Researcher: The surface in question is a patch of helix and adjoining loop, where leucines, a valine and an exposed phenylalanine lie beside acidic residues. It belongs to a phosphopantetheine-binding protein from a Caulobacter species, and the binder covering it is a 124-residue nanobody.

Target sequence: MSAQAMVKQDGGQDSVRRVLALVDAMLARKQRPAAAPDGDLREAGLSSLDTVNLMLAVEGEFDLFLPQDEMTPENFRSAEAIARLVERVA

Starting nanobody: QVQLQESGGGLVQAGGSLRLSCAASGRTSSIAAMGWFRQAPGKEREFVAAINLADGITYDADSVKGRFAISRDNAKNTVYLQMNSLKPEDTAVYYCAARVLVEDDGEYGLKDYWGQGTQVTVSS

Here is the predicted structure of the unmutated complex.
């Protein structure tokens, strides 16, 4: 499905939902509960290696290339932070 | 440290096909993703396609969907870009990139490496 066929709804909320799906799949594989949208992902149980894998998964989900200097702990602290990054970069 | 070498560029008529290759050398076991970018004269470099080497998932830009496909060899150190139904608008220098897993003081991150580029020219 092309990006033009998807009407951008409340953009920040749709992006947050899509990021949470990625995060929660990772947490489920580690047998951890789903994350809150603003929940700290390190505290939820994601290691730095998990965060690298999440960065790559976000690129695949949103069909985008994240600049290397935007791949920071601050930008990847929560699903909401990641969604803000995606909206700013897209 | 990773080195990338592109090949397969050239001149082709509109509607034609080309296949680009990118061979990685050096510390290739740490490559987490590879991809292709392009830059036309007077334009910003743009993303074309990438593959996550851990799970094999590919993703690509809307401008090339259905026409270009990224793939990899079994050893995961060479990626290919199959370009079909080429248009003059696809004329650009195509760059290979690798995202390499790095570790510093117990924390993991990514570092990007870039090839020198290969010219693709599509004549009308």
């Amino acid at each position: 499905m092309s990006a033009q066929a998807m009407v951008k709804q409340d953009g920040g909320q749709d992006s947050v939902r899509r990021v949470l799906a990625l995060v929660d799949a990772m947490l489920a594989r580690k047998q951890r509960p789903a994350a809150a949208p603003d929940g700290d992902l390190r505290e939820a149980g994601l290691s730095s290696l998990d965060t690298v894998n999440l960065m790559l998964a976000v690129e695949g989900e949103f069909d985008l290339f994240l600049p290397q200097d935007e791949m920071t702990p601050e930008n990847f602290r929560s699903a909401e932070a990641i969604a803000r990054l995606v909206e700013r970069v897209a | 440290q990773v080195q990338l070498q592109e090949s397969g560029g050239g001149l082709v008529q509109a509607g034609g096909s080309l296949r680009l290759s990118c061979a990685a050398s050096g510390r290739t076991s740490s490559i987490a993703a590879m991809g292709w970018f392009r830059q036309a004269p007077g334009k910003e470099r743009e993303f074309v396609a990438a593959i996550n080497l851990a799970d094999g998932i590919t993703y690509d830009a809307d401008s090339v969907k259905g026409r270009f496909a990224i793939s990899r060899d079994n050893a995961k150190n060479t990626v290919y870009l199959q370009m079909n139904s080429l248009k003059p608008e696809d004329t650009a220098v195509y760059y290979c990139a690798a995202r390499v897993l790095v570790e510093d003081d117990g924390e993991y991150g990514l570092k990007d490496y870039w090839g020198q580029g290969t010219q693709v020219t599509v004549s009308s």

Modeller: The structures and binding effects here are all model predictions, so experiments might show something different. Numbering runs sequentially along each chain, with no antibody scheme. Each trial is compared with the reference, the best design up to that point.

Researcher: The first trial is R99->D, in the binder's CDR3. What does that arginine touch, and how does the swap fare?

Modeller: It forms a salt bridge with target E59, hydrogen bonds to the backbone of L66, and lies against L56, F65 and M71. Predicted binding is greatly reduced, and no reliable binding arrangement emerges. Aspartate is probably too short to replace those contacts, and would bring negative charge toward E59.

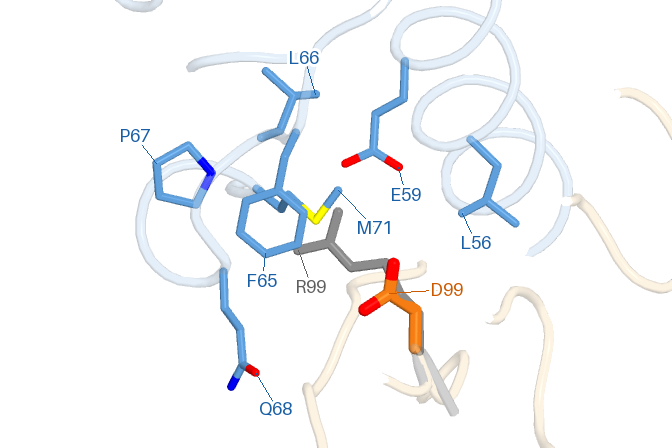
R99->D laid onto the reference pose near target E59, F65, L66 and M71, with the old side chain gray, the new one orange and target residues blue. In every panel, a dashed line is a polar contact in that particular model; a bond that most other predictions lack is treated as absent in the text.

Researcher: What about G106->S? This CDR3 glycine only grazes target S48.

Modeller: It comes out far behind in the prediction. The serine makes no lasting contact and the binder shifts, losing the hydrogen bonds from its R99 to target L66 and its Y108 to target S48. Glycine may allow a loop shape that serine disfavors.

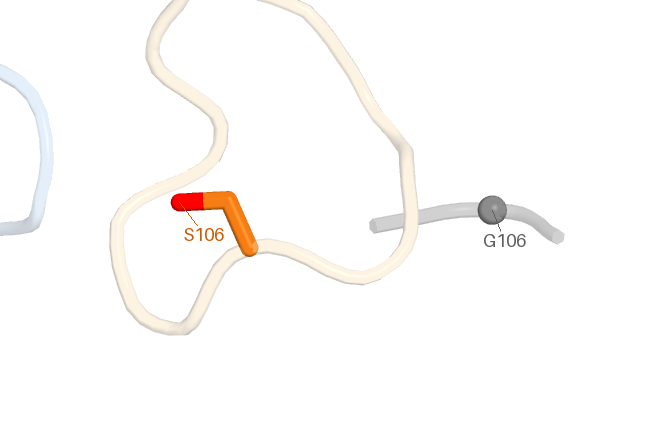
G106->S, with the earlier binder laid onto the new pose and no target residue near enough to draw.

Researcher: Next is R99->K/L101->S, which also changes the CDR3 leucine resting on target L49 and V52.

Modeller: The pair is expected to hurt badly. Lysine retains the bridge to target E59 and the bond to L66, though it leaves L56, while serine has no stable hold on the target. Lost hydrophobic packing at binder position 101 is a plausible cause, but this trial cannot separate the swaps.

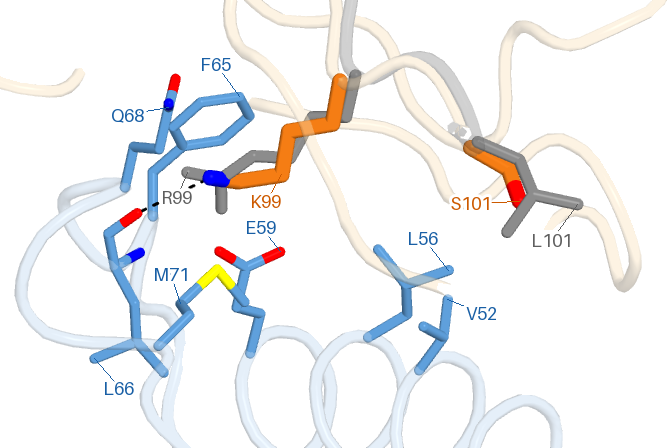
R99->K/L101->S, shown with target V52, L56, E59, F65, L66 and M71.

Researcher: And R99->E/E107->S? Besides the arginine's bridge to target E59, there is one from E107, in CDR3, to target R42.

Modeller: Predicted binding is reduced. Binder E99 still touches target F65 but sits beside the equally negative E59, and binder S107 merely brushes target S48. Both bridges are gone, and binder L101 leaves target L49. Poorer charge matching probably contributes, though neither swap can be blamed alone.

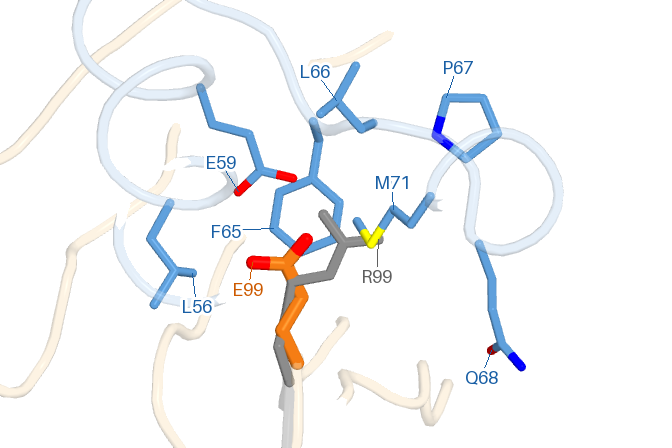
R99->E, shown with target L56, E59, F65, L66 and M71.

Researcher: In CDR2, binder Y59 hydrogen bonds to target E59 and lies across E59, G60 and D63. What does Y59->W do?

Modeller: It is expected to help, and becomes the reference. Tryptophan covers the same residues and hydrogen bonds to the backbone of target L64. Its broad ring may suit the flat spot at target G60, where the helix ends, while placing its NH near exposed backbone.

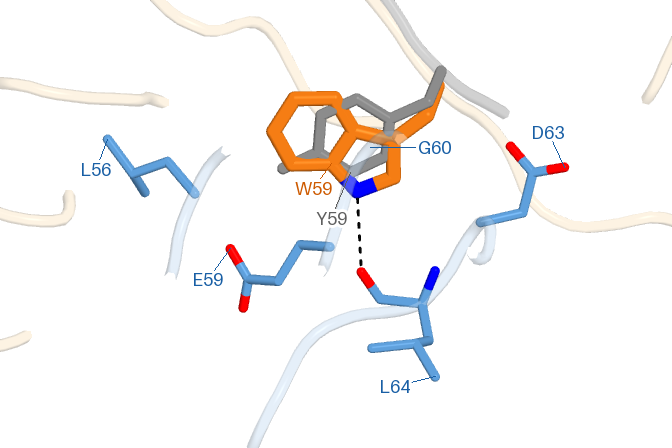
Y59->W, shown with target E59, G60, D63 and L64.

Researcher: Then D55->T/G109->S. Binder D55, in CDR2, has no persistent target contact, and G109, in CDR3, just skims target V52.

Modeller: This comes out ahead in the prediction, so both swaps are carried forward. Threonine still makes no lasting contact and serine still only skims target V52, so contacts don't explain the gain. Removing negative charge near an acidic surface or steadying a loop are possibilities.

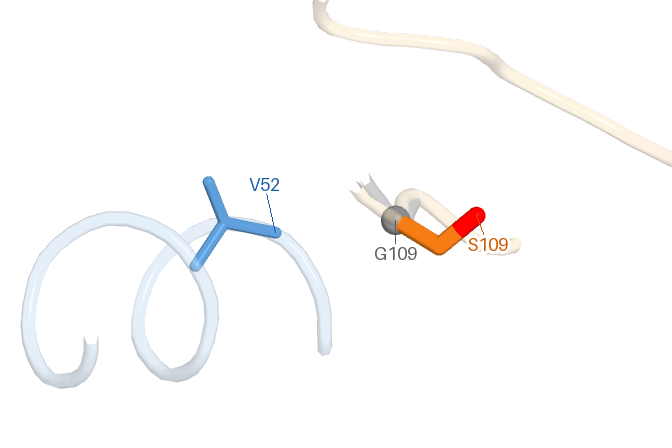
G109->S, shown with target V52.

Researcher: How about R99->E/L110->F? In this reference, binder R99 contacts target E59, F65, L66 and M71, while L110, in CDR3, nestles among V52, L56 and M71.

Modeller: Predicted binding is sharply reduced. Phenylalanine keeps the leucine's partners and adds target M55, but glutamate again faces target E59, without the bridge or the bond to L66. Repulsion is a likely contributor, and the ring's own effect remains unknown.

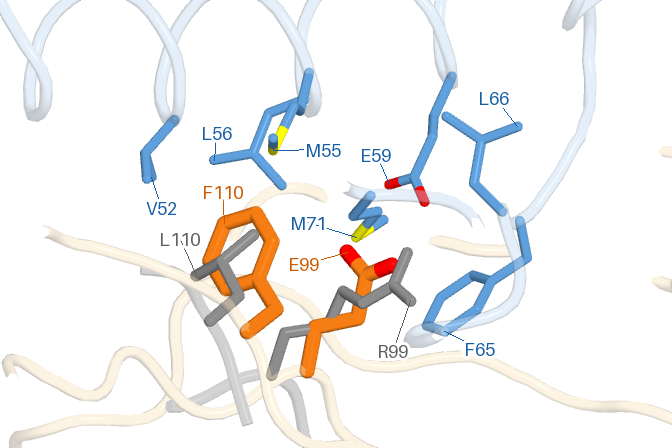
R99->E/L110->F, shown with target V52, M55, L56, E59, F65 and M71.

Researcher: Consider A33->S/Y108->F. The CDR1 alanine lightly touches target L56. The CDR3 tyrosine leans on target S48 and L49, and its backbone hydrogen bonds to S48.

Modeller: Predicted binding is essentially unchanged, so the reference stays. Serine remains peripheral, and phenylalanine keeps the backbone bond and target L49, although its packing on S48 goes, as does that of binder L110 on target L56. The tyrosine hydroxyl seems dispensable.

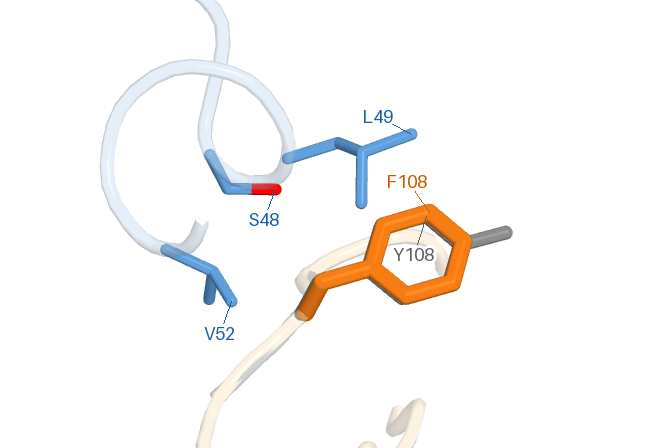
Y108->F, shown with target S48, L49 and V52.

Researcher: What happens with R99->P, replacing the arginine that reaches target E59, F65, L66 and M71?

Modeller: It falls far behind in the prediction, with no dependable placement on the target. Proline has neither the reach nor a hydrogen bond donor, and its ring may distort the base of CDR3.

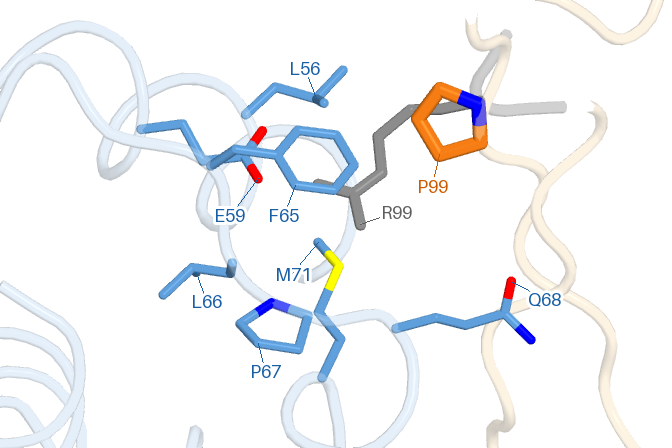
R99->P laid onto the reference pose near target E59, F65, L66 and M71.

Researcher: Binder D112, late in CDR3, rests against target Q68 and hydrogen bonds to it through its own backbone. What about D112->N?

Modeller: That is expected to hurt, and is not kept. Asparagine preserves both the packing and the bond, so the contacts offer no explanation.

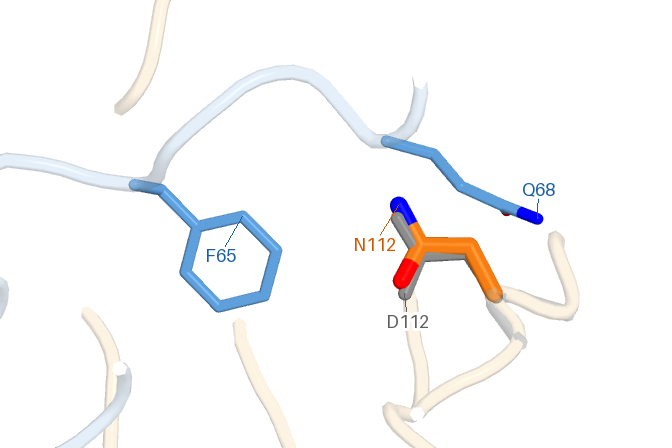
D112->N, shown with target F65 and Q68.

Researcher: Now R99->W/D112->E, changing the arginine bridged to target E59 and the aspartate against target Q68.

Modeller: Predicted binding is heavily reduced, and the binder finds no convincing position. A bulky, rigid tryptophan may not fit where the slender arginine does, although the glutamate could share responsibility.

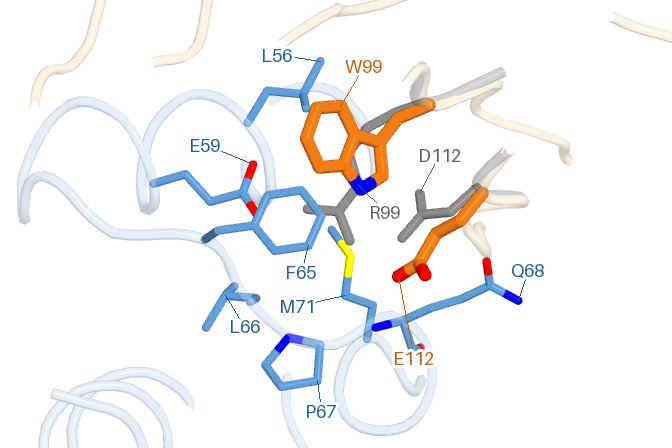
R99->W/D112->E laid onto the reference pose near target E59, F65, Q68 and M71.

Researcher: And R99->H/D112->E, at those same positions facing target E59 and Q68?

Modeller: This comes out about level in the prediction, leaving the reference in place. Histidine hydrogen bonds to target E59 and packs against F65 and M71, without the bond to L66. Glutamate keeps the contacts with target Q68 and adds a bond to its backbone. A salt bridge at binder position 99 thus appears replaceable, at least in this pairing, and tryptophan looks like the main problem in the previous trial.

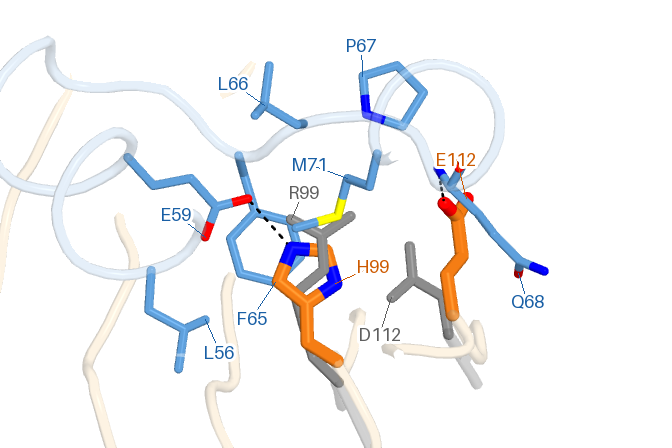
R99->H/D112->E, shown with target E59, F65, Q68 and M71.

Researcher: What does R99->K do alone, given the arginine's contacts with target E59, F65, L66 and M71?

Modeller: Predicted binding is about the same, so it is not adopted. Lysine reproduces those contacts, presumably because it too is a long chain with a positive tip. That points to L101->S as the costly half of the earlier pair, although the reference has since changed.

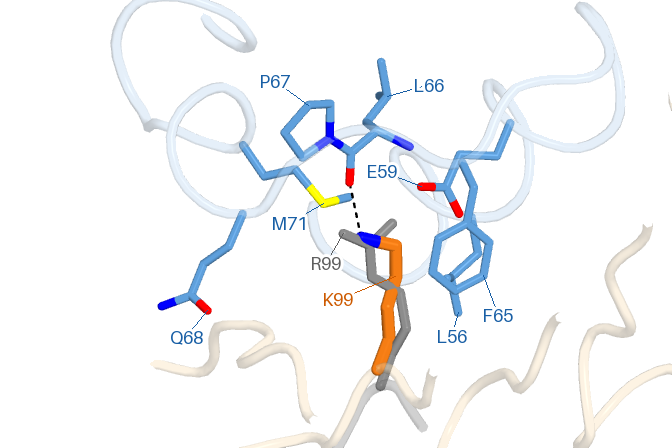
R99->K, shown with target E59, F65, L66 and M71.

Researcher: Next, A32->G/N52->H. Binder A32 in CDR1 and N52 in CDR2 each make glancing contact with target L56.

Modeller: Together they are expected to hurt considerably. Both new residues still only graze target L56, and binder R99 and L110 even gain packing, so the interface doesn't account for the loss. A looser CDR1 or a crowded CDR2 might.

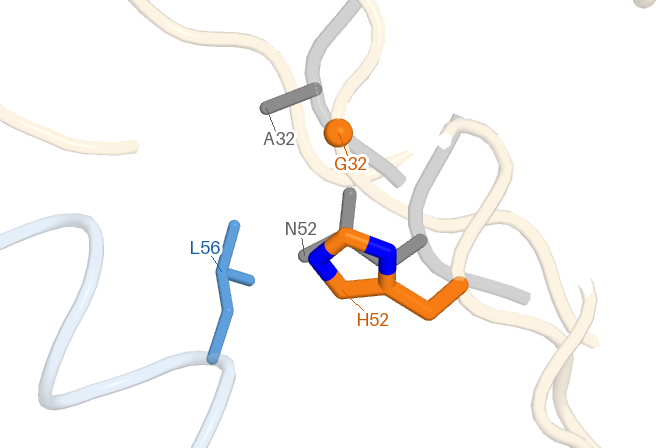
A32->G/N52->H, shown with target L56.

Researcher: How does R99->K/D112->I fare? Again the arginine bridges to target E59 and the aspartate sits against target Q68.

Modeller: Predicted binding is improved, and this becomes the reference. Lysine keeps the arginine's contacts. Isoleucine retains the backbone bond to target Q68 and packs against P67, Q68 and M71, while the backbone of binder L110 gains a bond to Q68. Since lysine alone makes little difference, the gain probably comes from isoleucine covering the nonpolar proline and methionine.

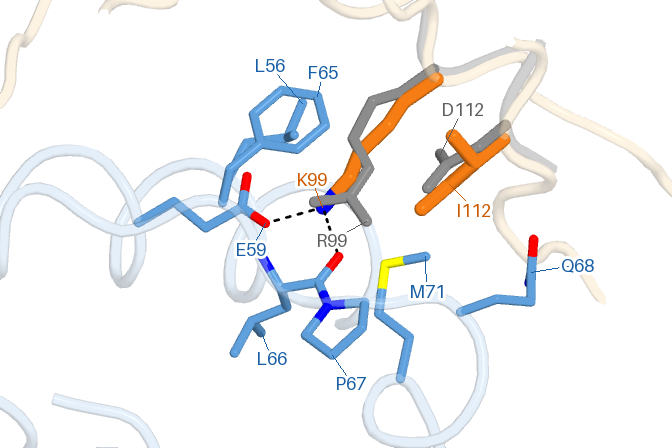
R99->K/D112->I, shown with target E59, F65, P67, Q68 and M71.

Researcher: What about S29->G/W59->Y? Binder S29, in CDR1, has no regular target contact. Binder W59 covers target E59, G60 and D63, bonding to the backbones of E59 and L64.

Modeller: Predicted binding hardly changes, so the reference stands. Glycine makes no lasting contact either. Tyrosine hydrogen bonds to target E59 and covers the same patch plus L64. Either ring appears workable here, so tryptophan's earlier advantage may depend on context, or be masked by the glycine swap.

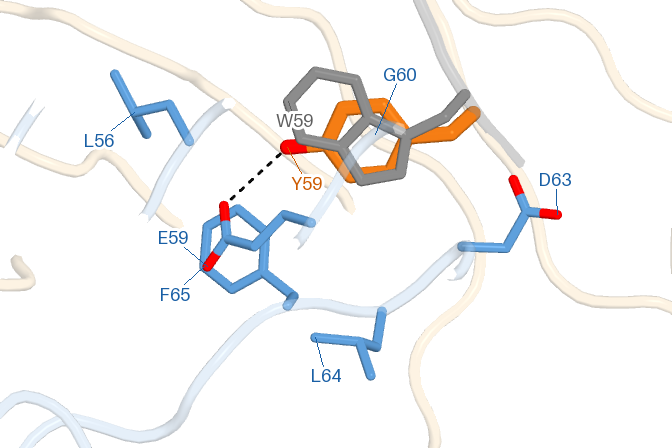
W59->Y, shown with target E59, G60, D63 and L64.

Researcher: Which design is best overall?

Modeller: The one carrying D55->T/Y59->W/R99->K/G109->S/D112->I. It comes out far ahead of the start in the prediction, with a confidently modelled interface.

Final nanobody: QVQLQESGGGLVQAGGSLRLSCAASGRTSSIAAMGWFRQAPGKEREFVAAINLATGITWDADSVKGRFAISRDNAKNTVYLQMNSLKPEDTAVYYCAAKVLVEDDGEYSLKIYWGQGTQVTVSS

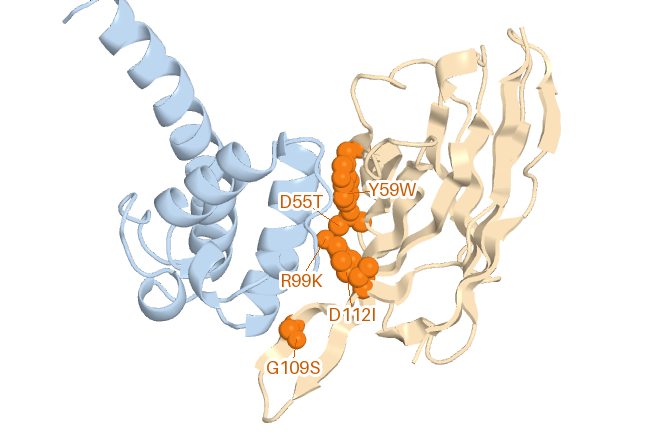
The whole final complex, with the target pale blue, the binder pale orange and side chains that differ from the start as orange spheres.

Researcher: So what does this target want from a binder?

Modeller: The predictions favor arginine or lysine at binder position 99, reaching past target F65 and M71 to E59 and the L66 backbone. Histidine is tolerated alongside binder E112. They also favor hydrophobic cover: binder L101 and L110 on the helix bearing target L49, V52 and L56, and isoleucine at 112 against target P67 and M71. Binder positions 59 and 108 suit aromatic rings, over target G60 and L49 respectively.

The final model also has binder F37, F47, A50 and A97 around target F65, with salt bridges from binder K65 to target D63 and binder E107 to target R42, though none of these is tested alone. Binder T55 and S109 are favored as a pair, for unclear reasons.

The predictions argue against acidic residues, proline and probably tryptophan at binder position 99, asparagine at 112, and probably serine at 101. They also favor leaving binder G106 and the A32 and N52 pair alone, even though these scarcely touch the target.